# Substitutions in a minibinder against a DjlA domain protein

The target is the co-chaperone DjlA N-terminal domain-containing protein from Massilia.

Target sequence: MPPNPSIASIRAGLLDEMAAYMERCAEDPDSEPPYGKAEIDECARILDAYAAAIDNLPKPADRAAIMKEVERVVVALNEFDDRAGGVIETEERERLCDIIYLIAKDAGLEADEDITEQWRDW

Starting binder sequence: MSPLERKFFRVLEEREMPNVLNYLARIAQRTGEEEQLRRAERIRAVWNADPTRATAEAYEAELIEIFYVLLEAEERRQ

Predicted complex (target, then binder):
Amino acid sequence: MPPNPSIASIRAGLLDEMAAYMERCAEDPDSEPPYGKAEIDECARILDAYAAAIDNLPKPADRAAIMKEVERVVVALNEFDDRAGGVIETEERERLCDIIYLIAKDAGLEADEDITEQWRDW
Amino acid sequence: MSPLERKFFRVLEEREMPNVLNYLARIAQRTGEEEQLRRAERIRAVWNADPTRATAEAYEAELIEIFYVLLEAEERRQ
């Protein structure tokens, strides 16, 4: 199968699913949403800052420079998830890791392994 | 349950050993719990040498012990 959903499509799917999950939790009288719109917007801002930082790298982008931006976005997501109490679940994680990887790959990174693992705590 | 506890048990149950160790190391560093950092890094070295489910299971209880020392330390700092 070609792994070719656009980065924008994956990003939209992530944010839409987070909003849907928030709404499902709000409708359940025995639960409360783990995050709100402000947290979803912050997640989006973190991803957008990463994309912009990669875009601004000198071209051709050096592997070490790309990996420093990967570290930065993973640490920002660690802090986001920590504040929310561990809200990144399997689907969010997979999409976040896909977005991080695909942006790095588009900038020239060659990697076959999880590039986030050494910093990620979600 | 505190946000830190909820996240710890979710990461412990759902994630890979490196993710758990990264979480504990981050709390240990910010709380100054150097002994817990050494414990976590020793477990990381064992995991790096033998990254199997059996290794993860062997250290689960110690990871929980480390976490609760770190949780108490975090609560004292606030």

All structures and outcomes here are computed predictions, untested by experiment.

## Candidate 1

How do the substitutions Arg15 to Lys and Asn22 to Tyr affect the starting binder's affinity?

Result: Predicted affinity decreases, so the starting design remains the incumbent, the best so far. Binder Arg15 lies against target Arg93 and Trp122, while binder Asn22 hydrogen-bonds to the target's loop backbone at Glu117, Gln118 and Arg120. Tyrosine may be too bulky there, although the candidate cannot be placed reliably.

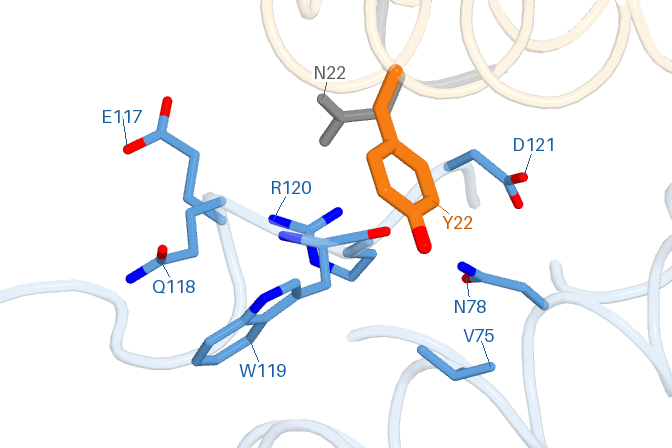
Asn22 to Tyr overlaid on the incumbent's pose, with the old side chain gray, the new one orange and target residues, including Glu117 and Trp119, blue. In every panel, a dashed line is a polar contact in that particular model; the description keeps to bonds found in a majority of the models.

## Candidate 2

Is there any binding penalty from Asn22 to Lys with Arg26 to Gln?

Result: Yes, a penalty is predicted. The binder's second helix gives up both the Asn22 amide and the Arg26 charge, which pairs with target Asp82 and Asp121. The new pose is uncertain, and neither substitution can be blamed alone.

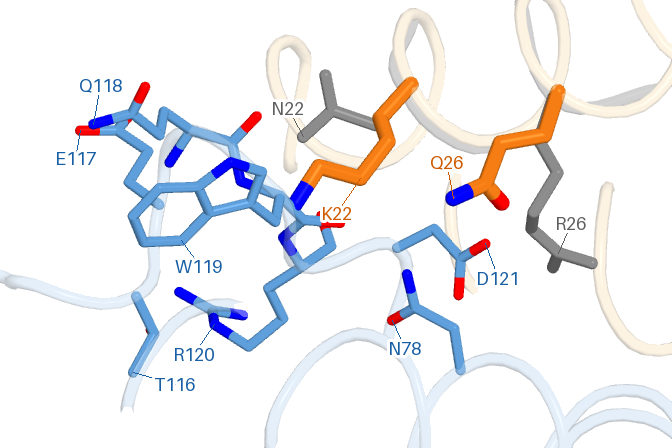
Asn22 to Lys and Arg26 to Gln on the incumbent's pose, near target Glu117 and Asp121.

## Candidate 3

Which label fits Lys7 to Ile with Arg10 to Tyr: beneficial, detrimental or neutral?

Result: Detrimental, as modelled. On the incumbent's first helix, Lys7 forms salt bridges with target Asp81 and Asp121, and Arg10 with target Glu89. No dependable pose emerges, but uncharged replacements plausibly suit this acidic surface less well.

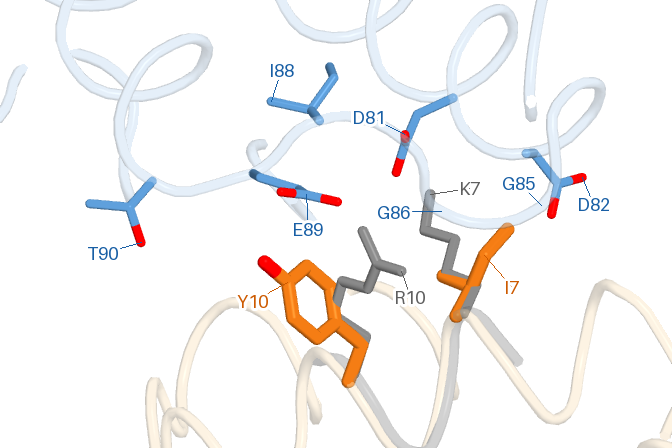
Lys7 to Ile and Arg10 to Tyr on the incumbent's pose, near target Asp81 and Glu89.

## Candidate 4

Do Lys7 to Tyr and Arg26 to Gln weaken or strengthen the binder's grip?

Result: They weaken the predicted grip. Each removes a positive partner of target Asp121. Tyrosine probably cannot stand in for lysine among the target's aspartates, though its own contacts are unresolved.

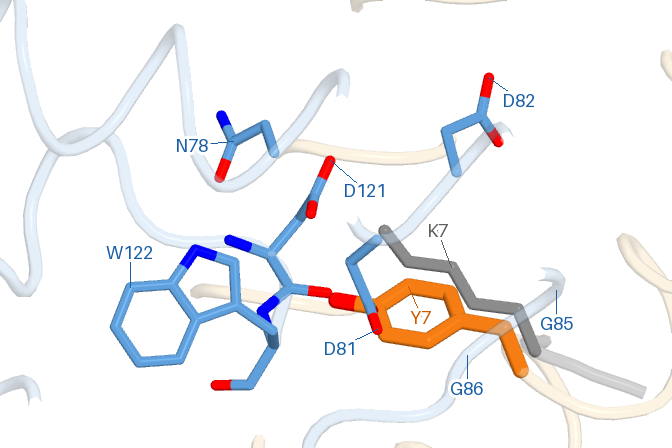
Lys7 to Tyr on the incumbent's pose, near target Asp81, Asp82 and Asp121.

## Candidate 5

Compared with the incumbent, does Lys7 to Met with Arg10 to Glu improve binding?

Result: No, predicted binding declines. Methionine keeps much of lysine's length without its charge, and glutamate reverses the charge facing target Glu89. Repulsion is a reasonable inference, with no trustworthy pose to confirm it.

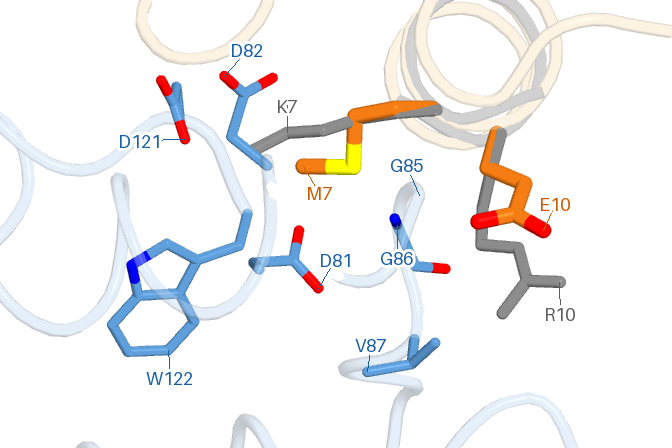
Lys7 to Met and Arg10 to Glu on the incumbent's pose, near target Asp81, Gly86 and Asp121.

## Candidate 6

Are Leu4 to Arg and Asn22 to Trp likely to hurt the interaction?

Result: Yes, they are expected to hurt it. Binder Leu4 only grazes target Asp82, so suspicion falls more on the large ring replacing Asn22 against the target's backbone. How this candidate would sit is unclear.

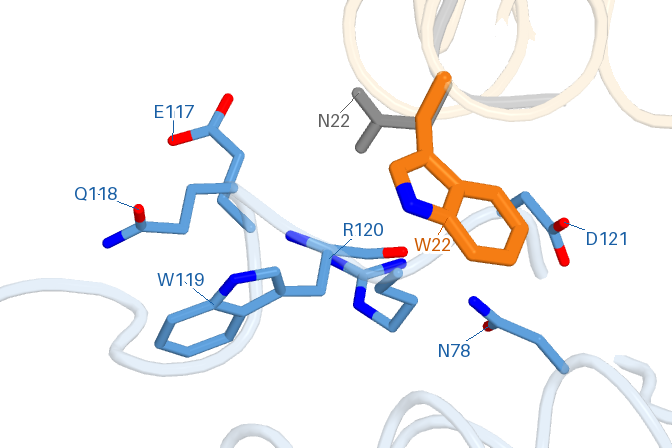
Asn22 to Trp on the incumbent's pose, near target Gln118, Trp119 and Arg120.

## Candidate 7

What do Asn19 to Glu and Arg26 to His do to affinity?

Result: Computed affinity decreases, and the starting design stays the incumbent. Binder Asn19 hydrogen-bonds to the backbone of target Arg120 and rests on target Asp121. Adding an acid beside that aspartate while removing a positive partner may be unfavorable, but the new contacts are unknown.

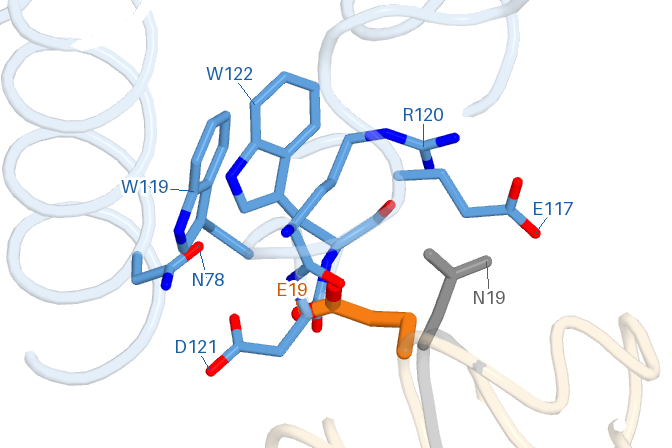
Asn19 to Glu on the incumbent's pose, near target Arg120 and Asp121.

## Candidate 8

Do Glu14 to Asp and Asn19 to Ser carry a binding penalty?

Result: None; they bring a large predicted bonus, and this becomes the incumbent. Binder Glu14 has no stable partner, whereas Asp14 forms a salt bridge with target Arg93. Binder Ser19 keeps the backbone bond to target Arg120 and adds hydrogen bonds to that residue's side chain and the backbone of target Trp122.

Elsewhere, binder Glu16 pairs with target Arg120, and binder Arg15 leaves the like-charged target Arg93. The shorter side chains may together allow a closer fit.

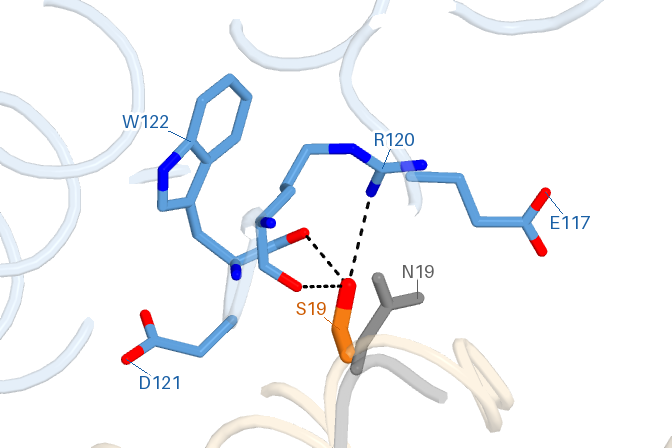
Asn19 to Ser, with target Arg120, Asp121 and Trp122.

## Candidate 9

Is Asp14 to Thr with Glu16 to Asp beneficial, detrimental or neutral?

Result: Strongly detrimental, by prediction. The salt bridges to target Arg93 and Arg120 both disappear, and neither new residue holds a lasting contact. Threonine lacks the charge, while aspartate at loop position 16 keeps it but presumably lacks the reach.

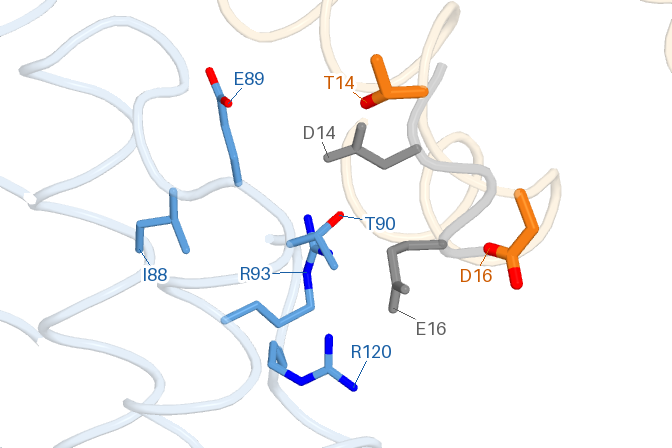
Asp14 to Thr and Glu16 to Asp, with target Arg93 and Arg120.

## Candidate 10

Does the grip weaken or strengthen with Arg15 to Gly and Arg26 to Asn?

Result: The modelled grip strengthens, making this the incumbent. Binder Asn26 trades arginine's salt bridges for a hydrogen bond to target Asp121, and binder Lys7 gains one to the backbone of target Asn78. Position 26 evidently can do without a charge. Neither residue at position 15 engages the target steadily, so any contribution from glycine may come through the loop's shape.

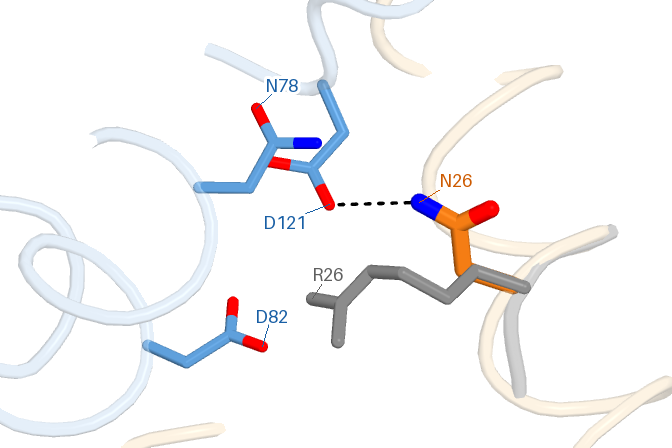
Arg26 to Asn, with target Asn78, Asp82 and Asp121.

## Candidate 11

Does a version with Asp14 to Glu and Asn22 to Leu bind better than the incumbent?

Result: No, predicted binding declines sharply, and no reliable pose is found. Leucine resembles asparagine in size, but its side chain cannot hydrogen-bond to the backbone of target Glu117 and Arg120. Lengthening the binder's acid may also upset its pairing with target Arg93.

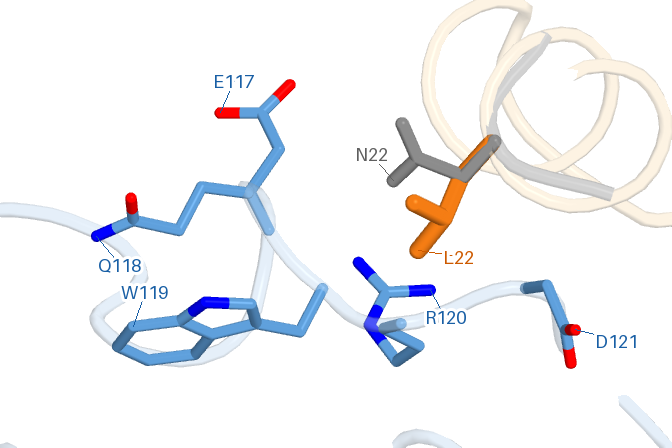
Asn22 to Leu on the incumbent's pose, near target Glu117, Arg120 and Asp121.

## Candidate 12

Would Pro3 to Leu and Asp14 to Lys hurt the interaction?

Result: Yes, the prediction is that they do. Binder Leu3 settles against target Gly85, which proline only brushes. Binder Lys14 reaches the backbone of target Ile88, but replaces the salt bridge to target Arg93 with a like-charge encounter that probably outweighs these gains. Binder Ser19 also loses its backbone bond to target Arg120.

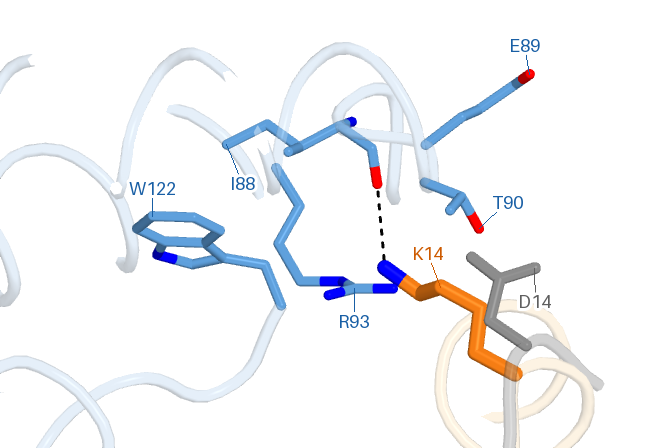
Asp14 to Lys, with target Ile88 and Arg93.

## Candidate 13

How does affinity respond to Glu16 to Asp and Tyr23 to Leu?

Result: Predicted affinity decreases greatly. The binder adopts a different pose, in which Asp16 lacks glutamate's contacts with target Arg93 and Arg120. Binder Leu23 only skims target Arg120, whereas tyrosine rests on target Asp121. The shortened acid is again a suspect, though it is not tested alone.

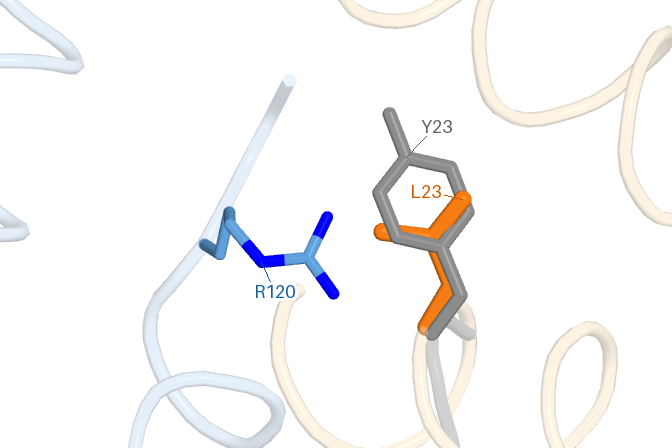
Tyr23 to Leu near target Arg120, with the incumbent overlaid on the new pose.

## Candidate 14

Is there a binding penalty for Arg10 to Ser with Glu16 to Tyr?

Result: Yes, a large computed penalty. Binder Ser10 loses arginine's salt bridge to target Glu89 and its backbone bond to target Gly86. Binder Tyr16 hydrogen-bonds to target Glu117 and lies against target Arg120, but this apparently cannot make up for the charge pairing lost at both positions.

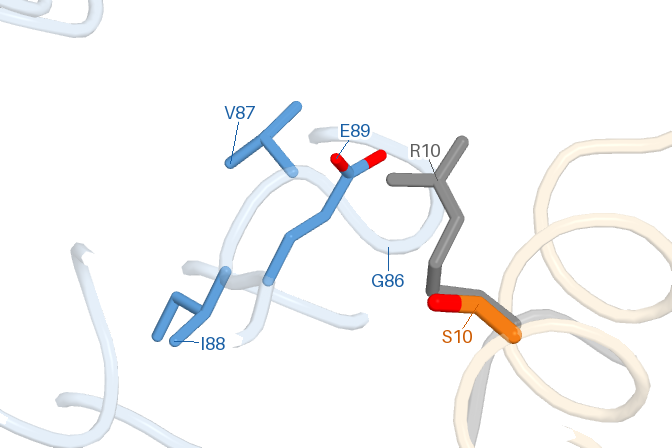
Arg10 to Ser, with target Gly86 and Glu89.

## Candidate 15

Which describes Val11 to Asn with Tyr23 to Leu: beneficial, detrimental or neutral?

Result: Beneficial in the prediction, so this becomes the incumbent. Binder Asn11 keeps valine's contact with target Trp122 and adds a hydrogen bond to the backbone of target Asp121, a plausible source of the gain. Binder Asp14 also bonds to target Thr90, although binder Lys7 loses its salt bridge to target Asp81.

Here Leu23 preserves the packing against target Asp121, suggesting that leucine alone does not explain candidate 13.

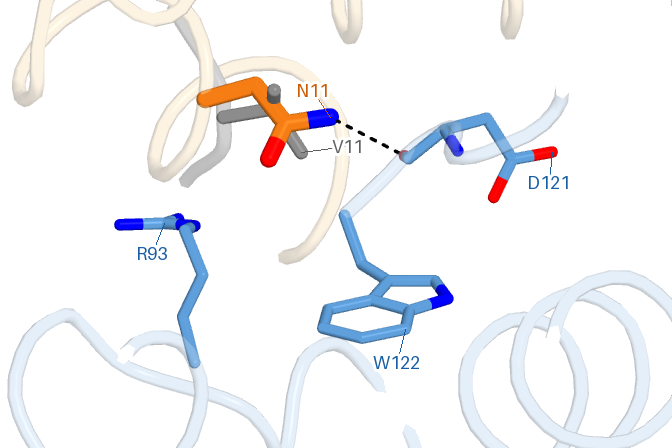
Val11 to Asn, with target Asp121 and Trp122.

## Candidate 16

Do Pro3 to Asp and Asp14 to Thr strengthen or weaken the grip?

Result: They greatly weaken the predicted grip. The pose shifts, and binder position 3 moves from target Gly85 to place its new negative charge near target Asp81. Binder Thr14 loses aspartate's links to target Thr90 and Arg93. Both changes may contribute.

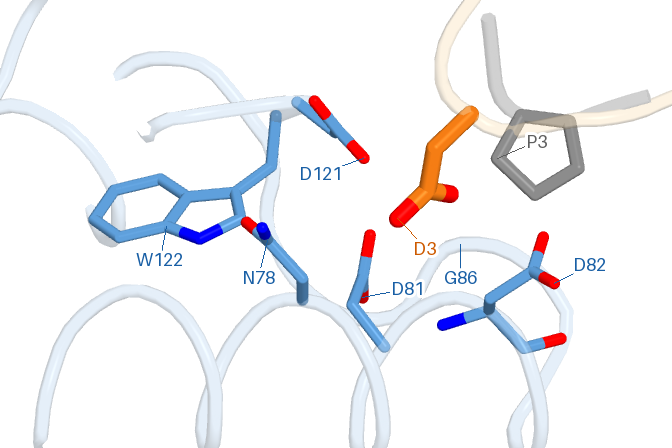
Pro3 to Asp near target Asp81 and Asp121, with the incumbent overlaid on the new pose.

## What this target wants from a binder

Candidate 15 is the best design overall, predicted to bind far better than the start. It carries Val11 to Asn, Glu14 to Asp, Arg15 to Gly, Asn19 to Ser, Tyr23 to Leu and Arg26 to Asn.

Final binder sequence: MSPLERKFFRNLEDGEMPSVLNLLANIAQRTGEEEQLRRAERIRAVWNADPTRATAEAYEAELIEIFYVLLEAEERRQ

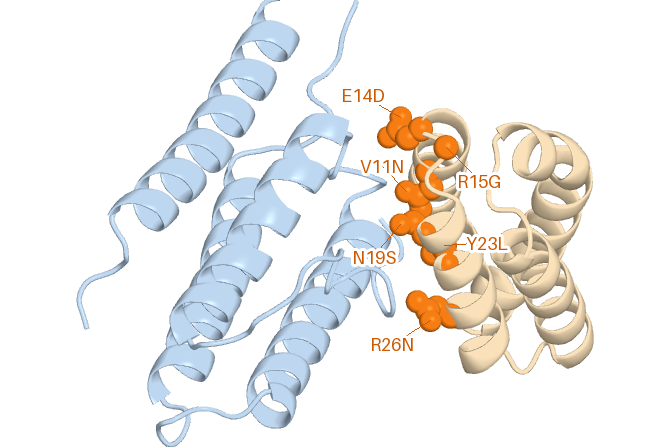
The final complex, with the target pale blue, the binder pale orange and side chains that differ from the start as orange spheres.

Because the substitutions come in pairs, preferences at single positions are inferences. The predictions favor matched charges: binder Lys7 against target Asp82 and Asp121, binder Arg10 against target Glu89, and binder Asp14 and Glu16 against target Arg93 and Arg120. Length appears to matter too, with the shorter acid preferred at 14 and the longer at 16. Binder Arg30 also pairs with target Asp82 but is never varied.

Along the target's terminal loop, from Glu117 through Trp122, the predictions favor small polar side chains. Binder Asn11, Ser19 and Asn22 hydrogen-bond to its backbone, and binder Asn26 to its Asp121 side chain. Glycine at 15 and leucine at 23 are compatible with this arrangement.

The predictions disfavor binders that remove the positive charge at 7 or 10, remove or reverse the negative charge at 14, shorten Glu16, replace Asn22 with a bulky or nonpolar residue, or put an acid at 3 or 19 near the target's aspartates.